A minibinder for a helical patch on the ribonuclease VapC

Leu63 lies on a helix of the bacterial ribonuclease VapC, offering a greasy side chain to a would-be partner. Around it on the target are Val15, Val60 and Met66, bordered by the acids Glu25, Asp59 and Asp67.

The target sequence is: MTVVVDASVVVAALVDAGSAGTWAEDLLQSEPLAAPHLMPVEAANIVRRAAIAGDISTDVAALAHMDLVTLPVELFPYEPFAPRVWELHRNLTAYEAWYVSLAEALGASLATLDGRLRRSSGPRCRFLAPANRPSRRPKAQ

The starting binder, a three-helix protein of 74 residues, is: GDDPKVIEALDLRILASENLRTGIYTYQQMIDIHDRLAQLFGELAEEFPGNADYYNRRKRVNERKANFWRRAAQ

Co-folded model of the target and the binder:
């Protein structure tokens, strides 16, 4: 079934060598993928920041960015989801609400490594996450 | 950082992506692309031990893709 993927899951699949990366890579290979148009930009920025911080090399960042650009994912514009995004705006950022609204509209689960988002009130979608996940994930800043 | 193996890997990745969109390459050409990518990532894992976990994961992804195309060619 279609899964909505956020940037944290995509970046983990591209660069994380640990269990979160394995889980994310398996998910991306086994399910049809959907995301807001924002997702590739967020993921690219996470990869960029990781390279600047020295967490990955510039060569690894270039390879990850190519894999991101070529990832088969159906991308959705903001406007159809704006009314639901605004219903959620008191509890979620507009970025988070866009992912949630898309997952709700598609009847899809939202895959995310963000525990705060999964615990938030307001969303009506199901969430996917790796079981018992203590490791750090790459972040956008 | 513009390691020649990374440059070649980026070029091959573009070719593989074009085939997903257009279907212009033979099964054997796709096997060869993914076998070469796996070889390049194996060599990069040895050259750069600090990135070996990343490069070895990319090697295995390409081994699986080459095997997919081998099965499709049968």
């Amino acid at each position: 079934m279609t899964v909505v993927v956020d940037a944290s899951v995509v970046v983990a699949a591209l660069v994380d060598a640990g269990s979160a990366g394995t889980w994310a890579e398996d998910l991306l290979q086994s399910e049809p993928l959907a995301a807001p148009h924002l997702m590739p930009v967020e993921a690219a920025n996470i990869v960029r920041r990781a390279a600047i911080a020295g967490d990955i090399s510039t060569d690894v960042a270039a390879l990850a960015h190519m894999d991101l650009v070529t990832l088969p994912v159906e991308l959705f514009p903001y406007e159809p989801f704006a009314p639901r995004v605004w219903e959620l705006h008191r509890n979620l950022t507009a970025y988070e609400a866009w992912y949630v609204s898309l997952a709700e509209a598609l009847g899809a689960s939202l895959a995310t490594l963000d525990g705060r988002l999964r615990r938030s009130s307001g969303p009506r979608c199901r969430f996917l996450a790796p079981a018992n996940r203590p490791s750090r994930r790459p972040k956008a800043q | 950082g513009d390691d020649p193996k990374v440059i070649e890997a980026l070029d091959l990745r573009i070719l593989a992506s074009e085939n997903l969109r257009t279907g212009i390459y033979t099964y054997q050409q796709m096997i060869d692309i993914h076998d070469r990518l796996a070889q390049l990532f194996g060599e990069l894992a040895e050259e750069f031990p600090g990135n070996a976990d990343y490069y070895n994961r990319r090697k295995r992804v390409n081994e699986r893709k080459a095997n997919f195309w081998r099965r499709a060619a049968q």

All structures and outcomes here come from computed models of the complex, not from measurements. Mutations are always in the binder, and each design is built on and compared with the best design so far.

What does Val6Asn do? The binder's Val6, in the first helix, rests against the target's Asp59 and Leu63. Result: the design comes out far behind in the prediction. The model cannot place the binder reliably, so there are no new contacts to read. A polar amide is probably a poor cover for Leu63.

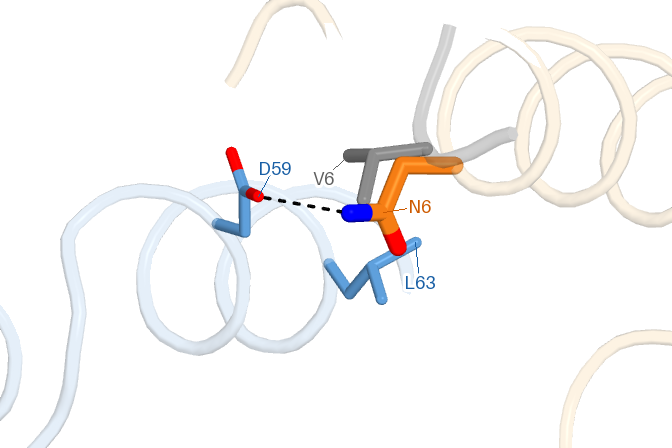
Val6Asn beside the target's Asp59 and Leu63, with the old side chain gray, the new one orange and target residues blue. Throughout, dashed lines are the polar contacts of just the one model drawn; the text goes by what most predictions agree on, which may be fewer bonds.

What about Val6Ser/Arg57Pro? This replaces the same valine, along with a third-helix arginine that pairs with the target's Glu25. Result: predicted affinity is far lower, again with no dependable binding arrangement. Serine offers little nonpolar surface and proline tends to disrupt helices, so either or both could be responsible.

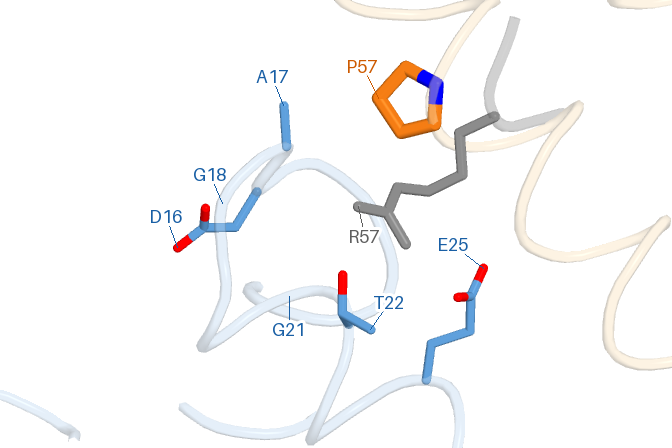
Arg57Pro near the target's Asp16, Ala17 and Glu25.

How does Asn51Asp/Arg57Met fare? The binder's Asn51 sits in a loop against the target's Val60, while Arg57 makes the salt bridge to Glu25. Result: the predicted effect is strongly positive, and both mutations are kept. Asp51 stays against Val60 and adds a hydrogen bond to the target's Ser57, and Met57 lies on the target's Val15 and Ala17. The binder's Arg58 gains a hydrogen bond to the backbone of target Ala13, and its Val61 meets Glu25, though its Leu10 leaves target Ala62. Extra nonpolar cover and new hydrogen bonds may both help, but neither mutation can be credited alone.

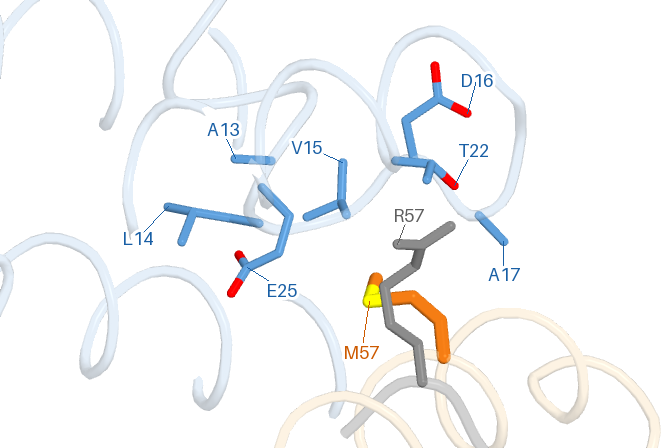
Arg57Met with target residues including Val15, Ala17 and Glu25.

Does Arg70Lys matter? The binder's Arg70, late in the third helix, has no lasting contact with the target. Result: the prediction is essentially unchanged, and arginine stays. Lysine makes no lasting contact either, and it carries the same charge.

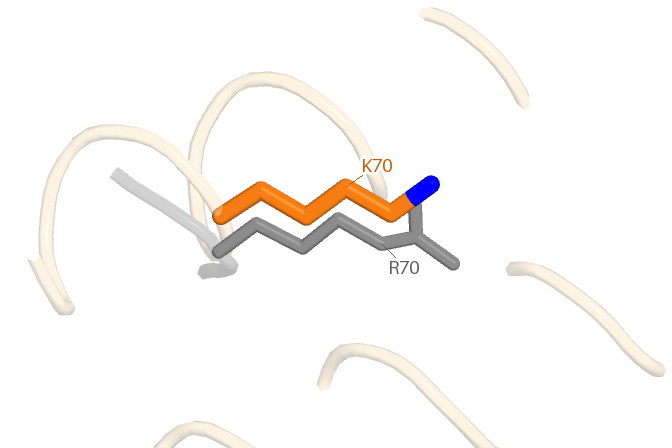
Arg70Lys, with no target residue close enough to draw.

What happens with Asp2Leu? Asp2, in the binder's opening loop, only grazes the target's Asp59. Result: this design comes out ahead in the prediction and becomes the best design so far. Leu2 settles against the target's Asp59 and Ala62, although the binder loses a backbone hydrogen bond from Gly1 to Asp59 and a salt bridge from Arg58 to Glu25. Leucine plausibly helps by adding packing and removing a negative charge beside an acid.

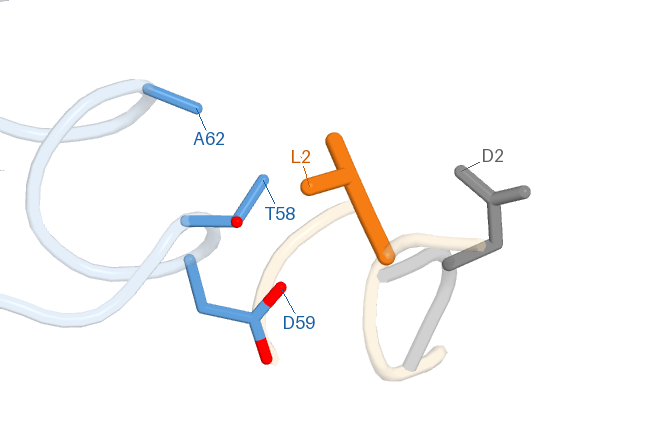
Asp2Leu next to the target's Thr58, Asp59 and Ala62.

What comes of Ile7Val/Asn67Glu? Neither binder residue, one in the first helix and one in the third, holds a contact with the target. Result: predicted affinity is about the same, and the pair is dropped. The replacements also stay off the interface, which likely explains it.

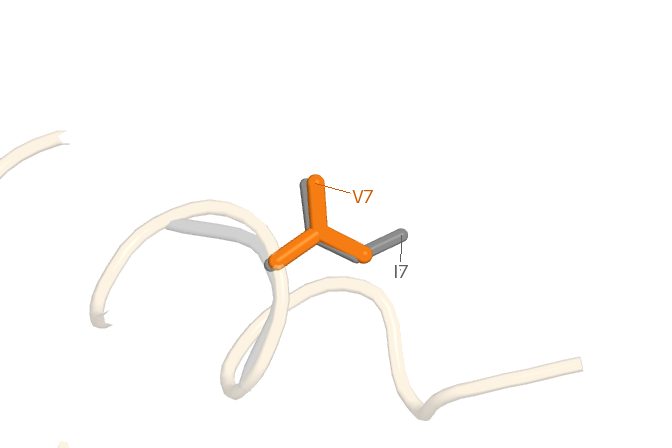
Ile7Val, with no target residue in drawing range.

How about Asp3Tyr? The binder's Asp3 is another loop residue that just brushes the target's Asp59. Result: the design is level in the prediction and is not kept. Tyr3 forms a backbone hydrogen bond to Asp59, and the binder's Leu10 regains target Ala62, but these contacts apparently add little.

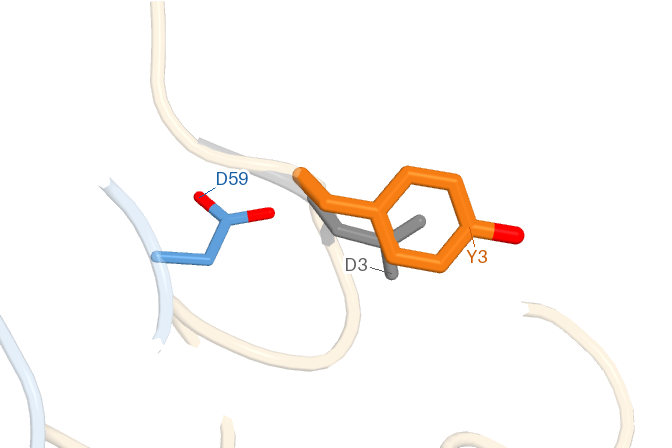
Asp3Tyr beside the target's Asp59.

What does Leu2Lys/Asp3His do to the same loop? Leu2 lies against the target's Asp59 and Ala62, with Asp3 at the fringe. Result: the predicted effect is neutral, so Leu2 and Asp3 remain. Lys2 retains only the Ala62 contact, and His3 makes a backbone hydrogen bond to Asp59. Lysine's long carbon chain may partly stand in for leucine.

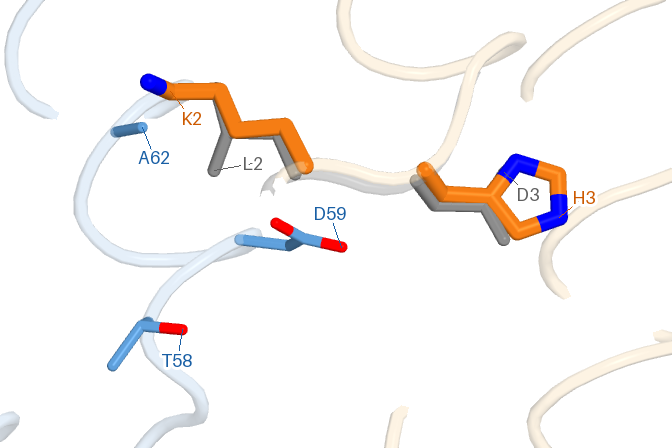
Leu2Lys/Asp3His with the target's Thr58, Asp59 and Ala62.

What follows from Tyr54Trp? The binder's Tyr54, in the third helix, fits against the target's Val15, Val60 and Leu63. Result: predicted affinity is lower, and tyrosine stays. Trp54 keeps those partners and hydrogen bonds to the backbone of target Leu14, but other binder residues shift. Tyr55 reaches Val60 and Arg58 regains Glu25, while Met57 loses Val15 and Arg64 loses its salt bridge to Glu25. The bigger ring may unsettle a region that is already well filled.

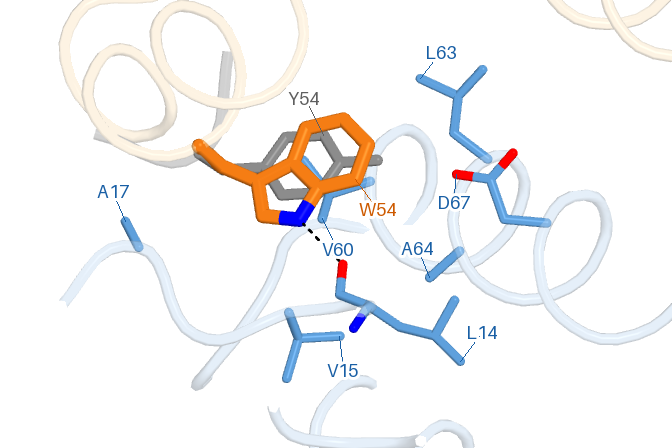
Tyr54Trp among target residues including Leu14, Val15, Val60 and Leu63.

What if Asp3Arg reverses a charge? The binder's aspartate scarcely meets the target's Asp59. Result: the design falls behind in the prediction and is set aside. Arg3 lies against Asp59 and forms a salt bridge with it, which looks favorable, so the contacts do not explain the loss.

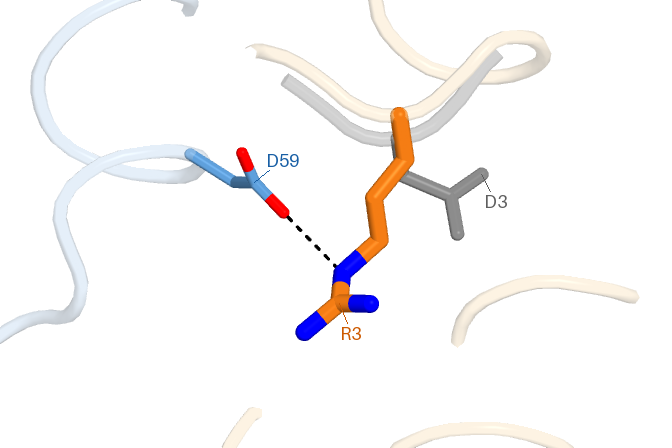
Asp3Arg and the target's Asp59.

How does Arg13Ile play out? In the first helix, the binder's Arg13 touches the target's Met66, pairs with Asp67 and hydrogen bonds to Thr70. Result: the predicted effect is positive, and Ile13 is carried forward. It keeps the Met66 contact and gives up both polar links, while the binder's Leu2 now also reaches target Thr58. A compact nonpolar side chain may suit the methionine better than a flexible, charged one.

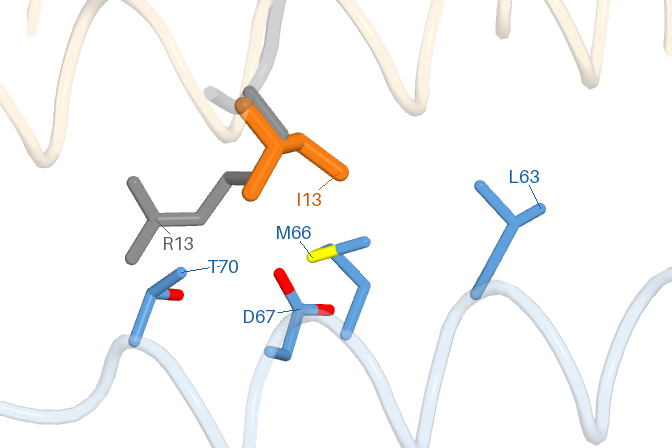
Arg13Ile facing the target's Leu63, Met66, Asp67 and Thr70.

What is the effect of Lys65Arg/Phe68Glu? Both sit in the binder's third helix, where Lys65 skims the target's Gln29 and Phe68 has no regular partner on the target. Result: predicted affinity is higher, making this the best design so far. Arg65 forms a salt bridge with target Glu25, while Glu68 stays off the interface. The bridge is a plausible cause, but the two mutations are not tested separately.

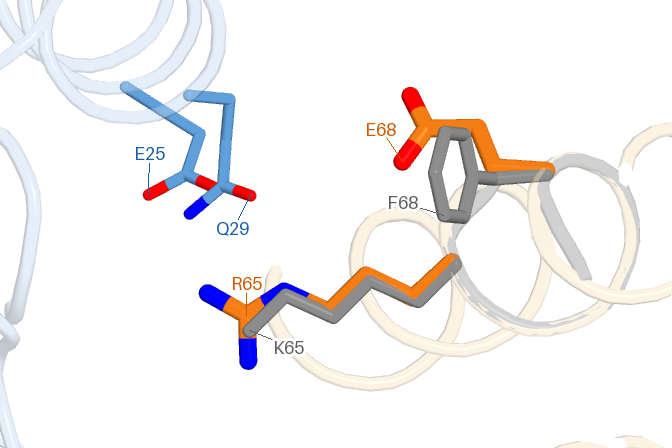
Lys65Arg/Phe68Glu with the target's Glu25 and Gln29.

Where does Asp3Arg/Ile13Tyr land? The binder's Asp3 still grazes target Asp59, and Ile13 now rests on the target's Met66 and Thr70. Result: the predicted effect is negative, and neither mutation is kept. Arg3 again pairs with Asp59, while Tyr13 touches Met66 and hydrogen bonds to target Asp67. Since Asp3Arg fell behind on its own, the tyrosine is not necessarily at fault.

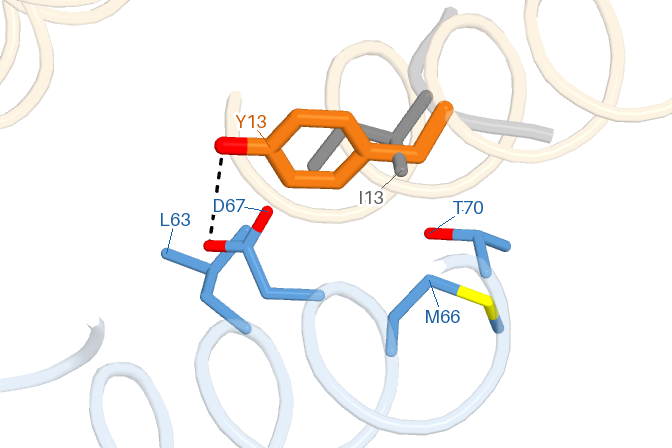
Ile13Tyr by the target's Leu63, Met66, Asp67 and Thr70.

What does Arg58Ile change? From the third helix, the binder's Arg58 hydrogen bonds to the backbone of target Ala13 and pairs with target Asp67. Result: it comes out behind in the prediction, so arginine remains. Ile58 holds no contact with the target. The binder's Arg65 also loses Glu25, and its Arg64 trades a salt bridge with target Asp26 for a hydrogen bond to Gln29. Arginine's reach and charge seem to matter here.

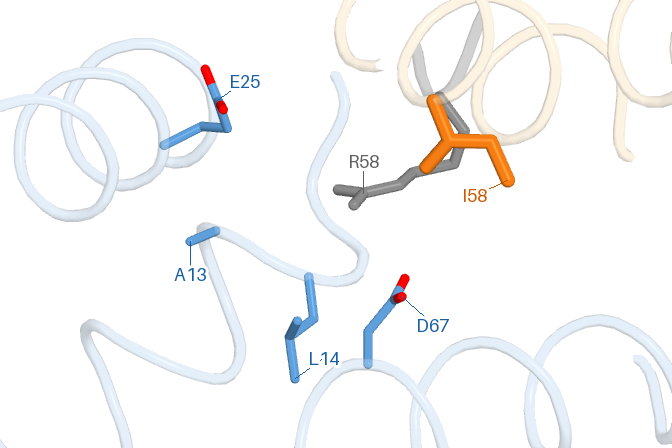
Arg58Ile with the target's Ala13, Leu14, Glu25 and Asp67.

And Arg64Asn? Farther along that helix, the binder's Arg64 forms salt bridges with the target's Glu25 and Asp26 and leans on Gln29. Result: predicted affinity hardly moves, and the mutation is not adopted. Asn64 keeps none of these contacts, which suggests they are worth little, perhaps because water competes for them.

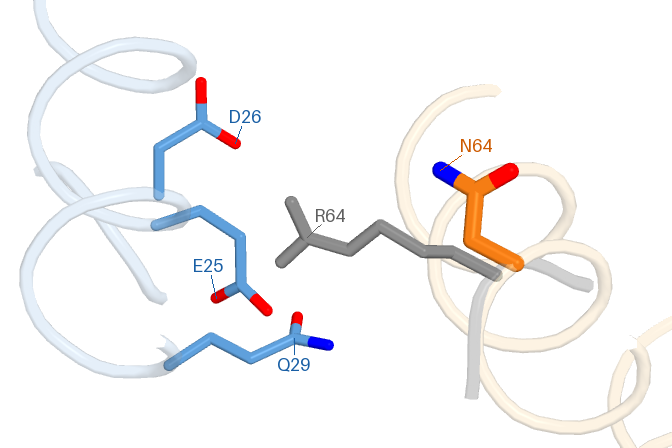
Arg64Asn near the target's Glu25, Asp26 and Gln29.

Does Gly1Ala make a difference? The binder's first residue has only a glancing contact with target Asp59. Result: the prediction is about even, and glycine stays. Alanine's contact is just as faint, so its methyl group probably has little to cover.

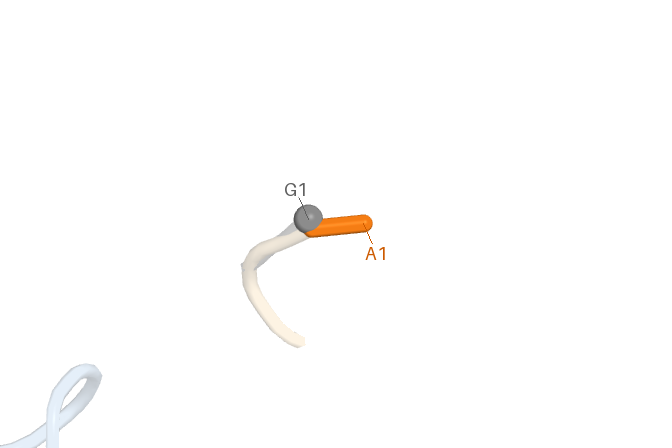
Gly1Ala, with no target residue near enough to show.

What about Leu37Lys/Glu63Lys? These binder residues, in the second and third helices, have no persistent contact with the target. Result: there is no clear predicted effect, and the pair is left out. Neither lysine engages the target, and a new backbone hydrogen bond from the binder's Asp3 to target Asp59 seems to count for little.

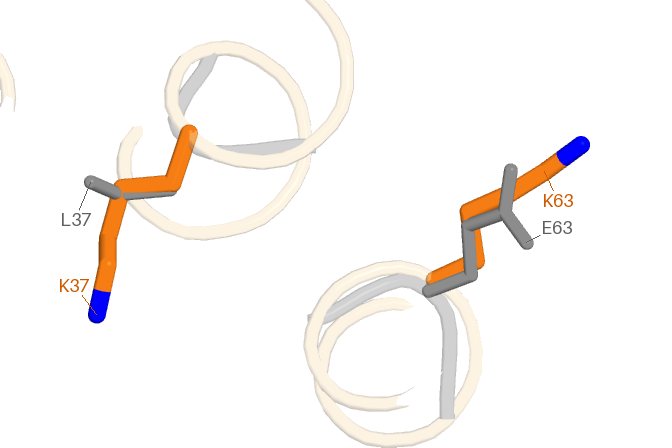
Leu37Lys/Glu63Lys, with no target residue close enough to appear.

The best design overall carries Asp2Leu/Arg13Ile/Asn51Asp/Arg57Met/Lys65Arg/Phe68Glu. It comes out far ahead of the start in the prediction, with a confidently modelled interface.

Its sequence is: GLDPKVIEALDLIILASENLRTGIYTYQQMIDIHDRLAQLFGELAEEFPGDADYYNMRKRVNERRANEWRRAAQ

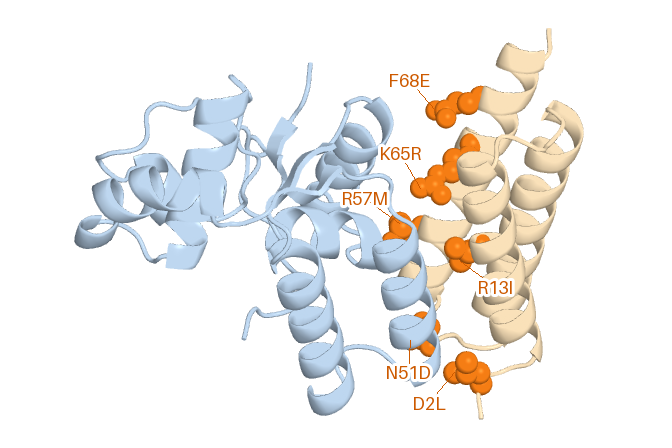
The final complex, with the target pale blue, the binder pale orange and side chains that differ from the start as orange spheres.

The predictions favor a binder that covers the target's Leu63, Val60 and Met66 with nonpolar side chains, here Val6, Leu10, Ile13, Ile14, Phe41, Tyr54 and Tyr55, with Leu2 extending the cover to target Ala62. They favor Asp51 and Met57 as a pair, one bonding to the target's Ser57 and the other lying on its Val15 and Ala17. Along the acidic border, they favor the binder's Arg58 reaching Asp67 and the Ala13 backbone, and its Arg65, tested only with Glu68, pairing with Glu25.

In the binder, the predictions argue against a polar residue at position 6, tryptophan at 54, isoleucine at 58 and arginine at 3, and proline at 57 is suspect. Designs that change only positions off the interface make little difference. Salt bridges are best judged one at a time, since on this target adding one does not reliably raise predicted affinity, and removing one does not reliably lower it.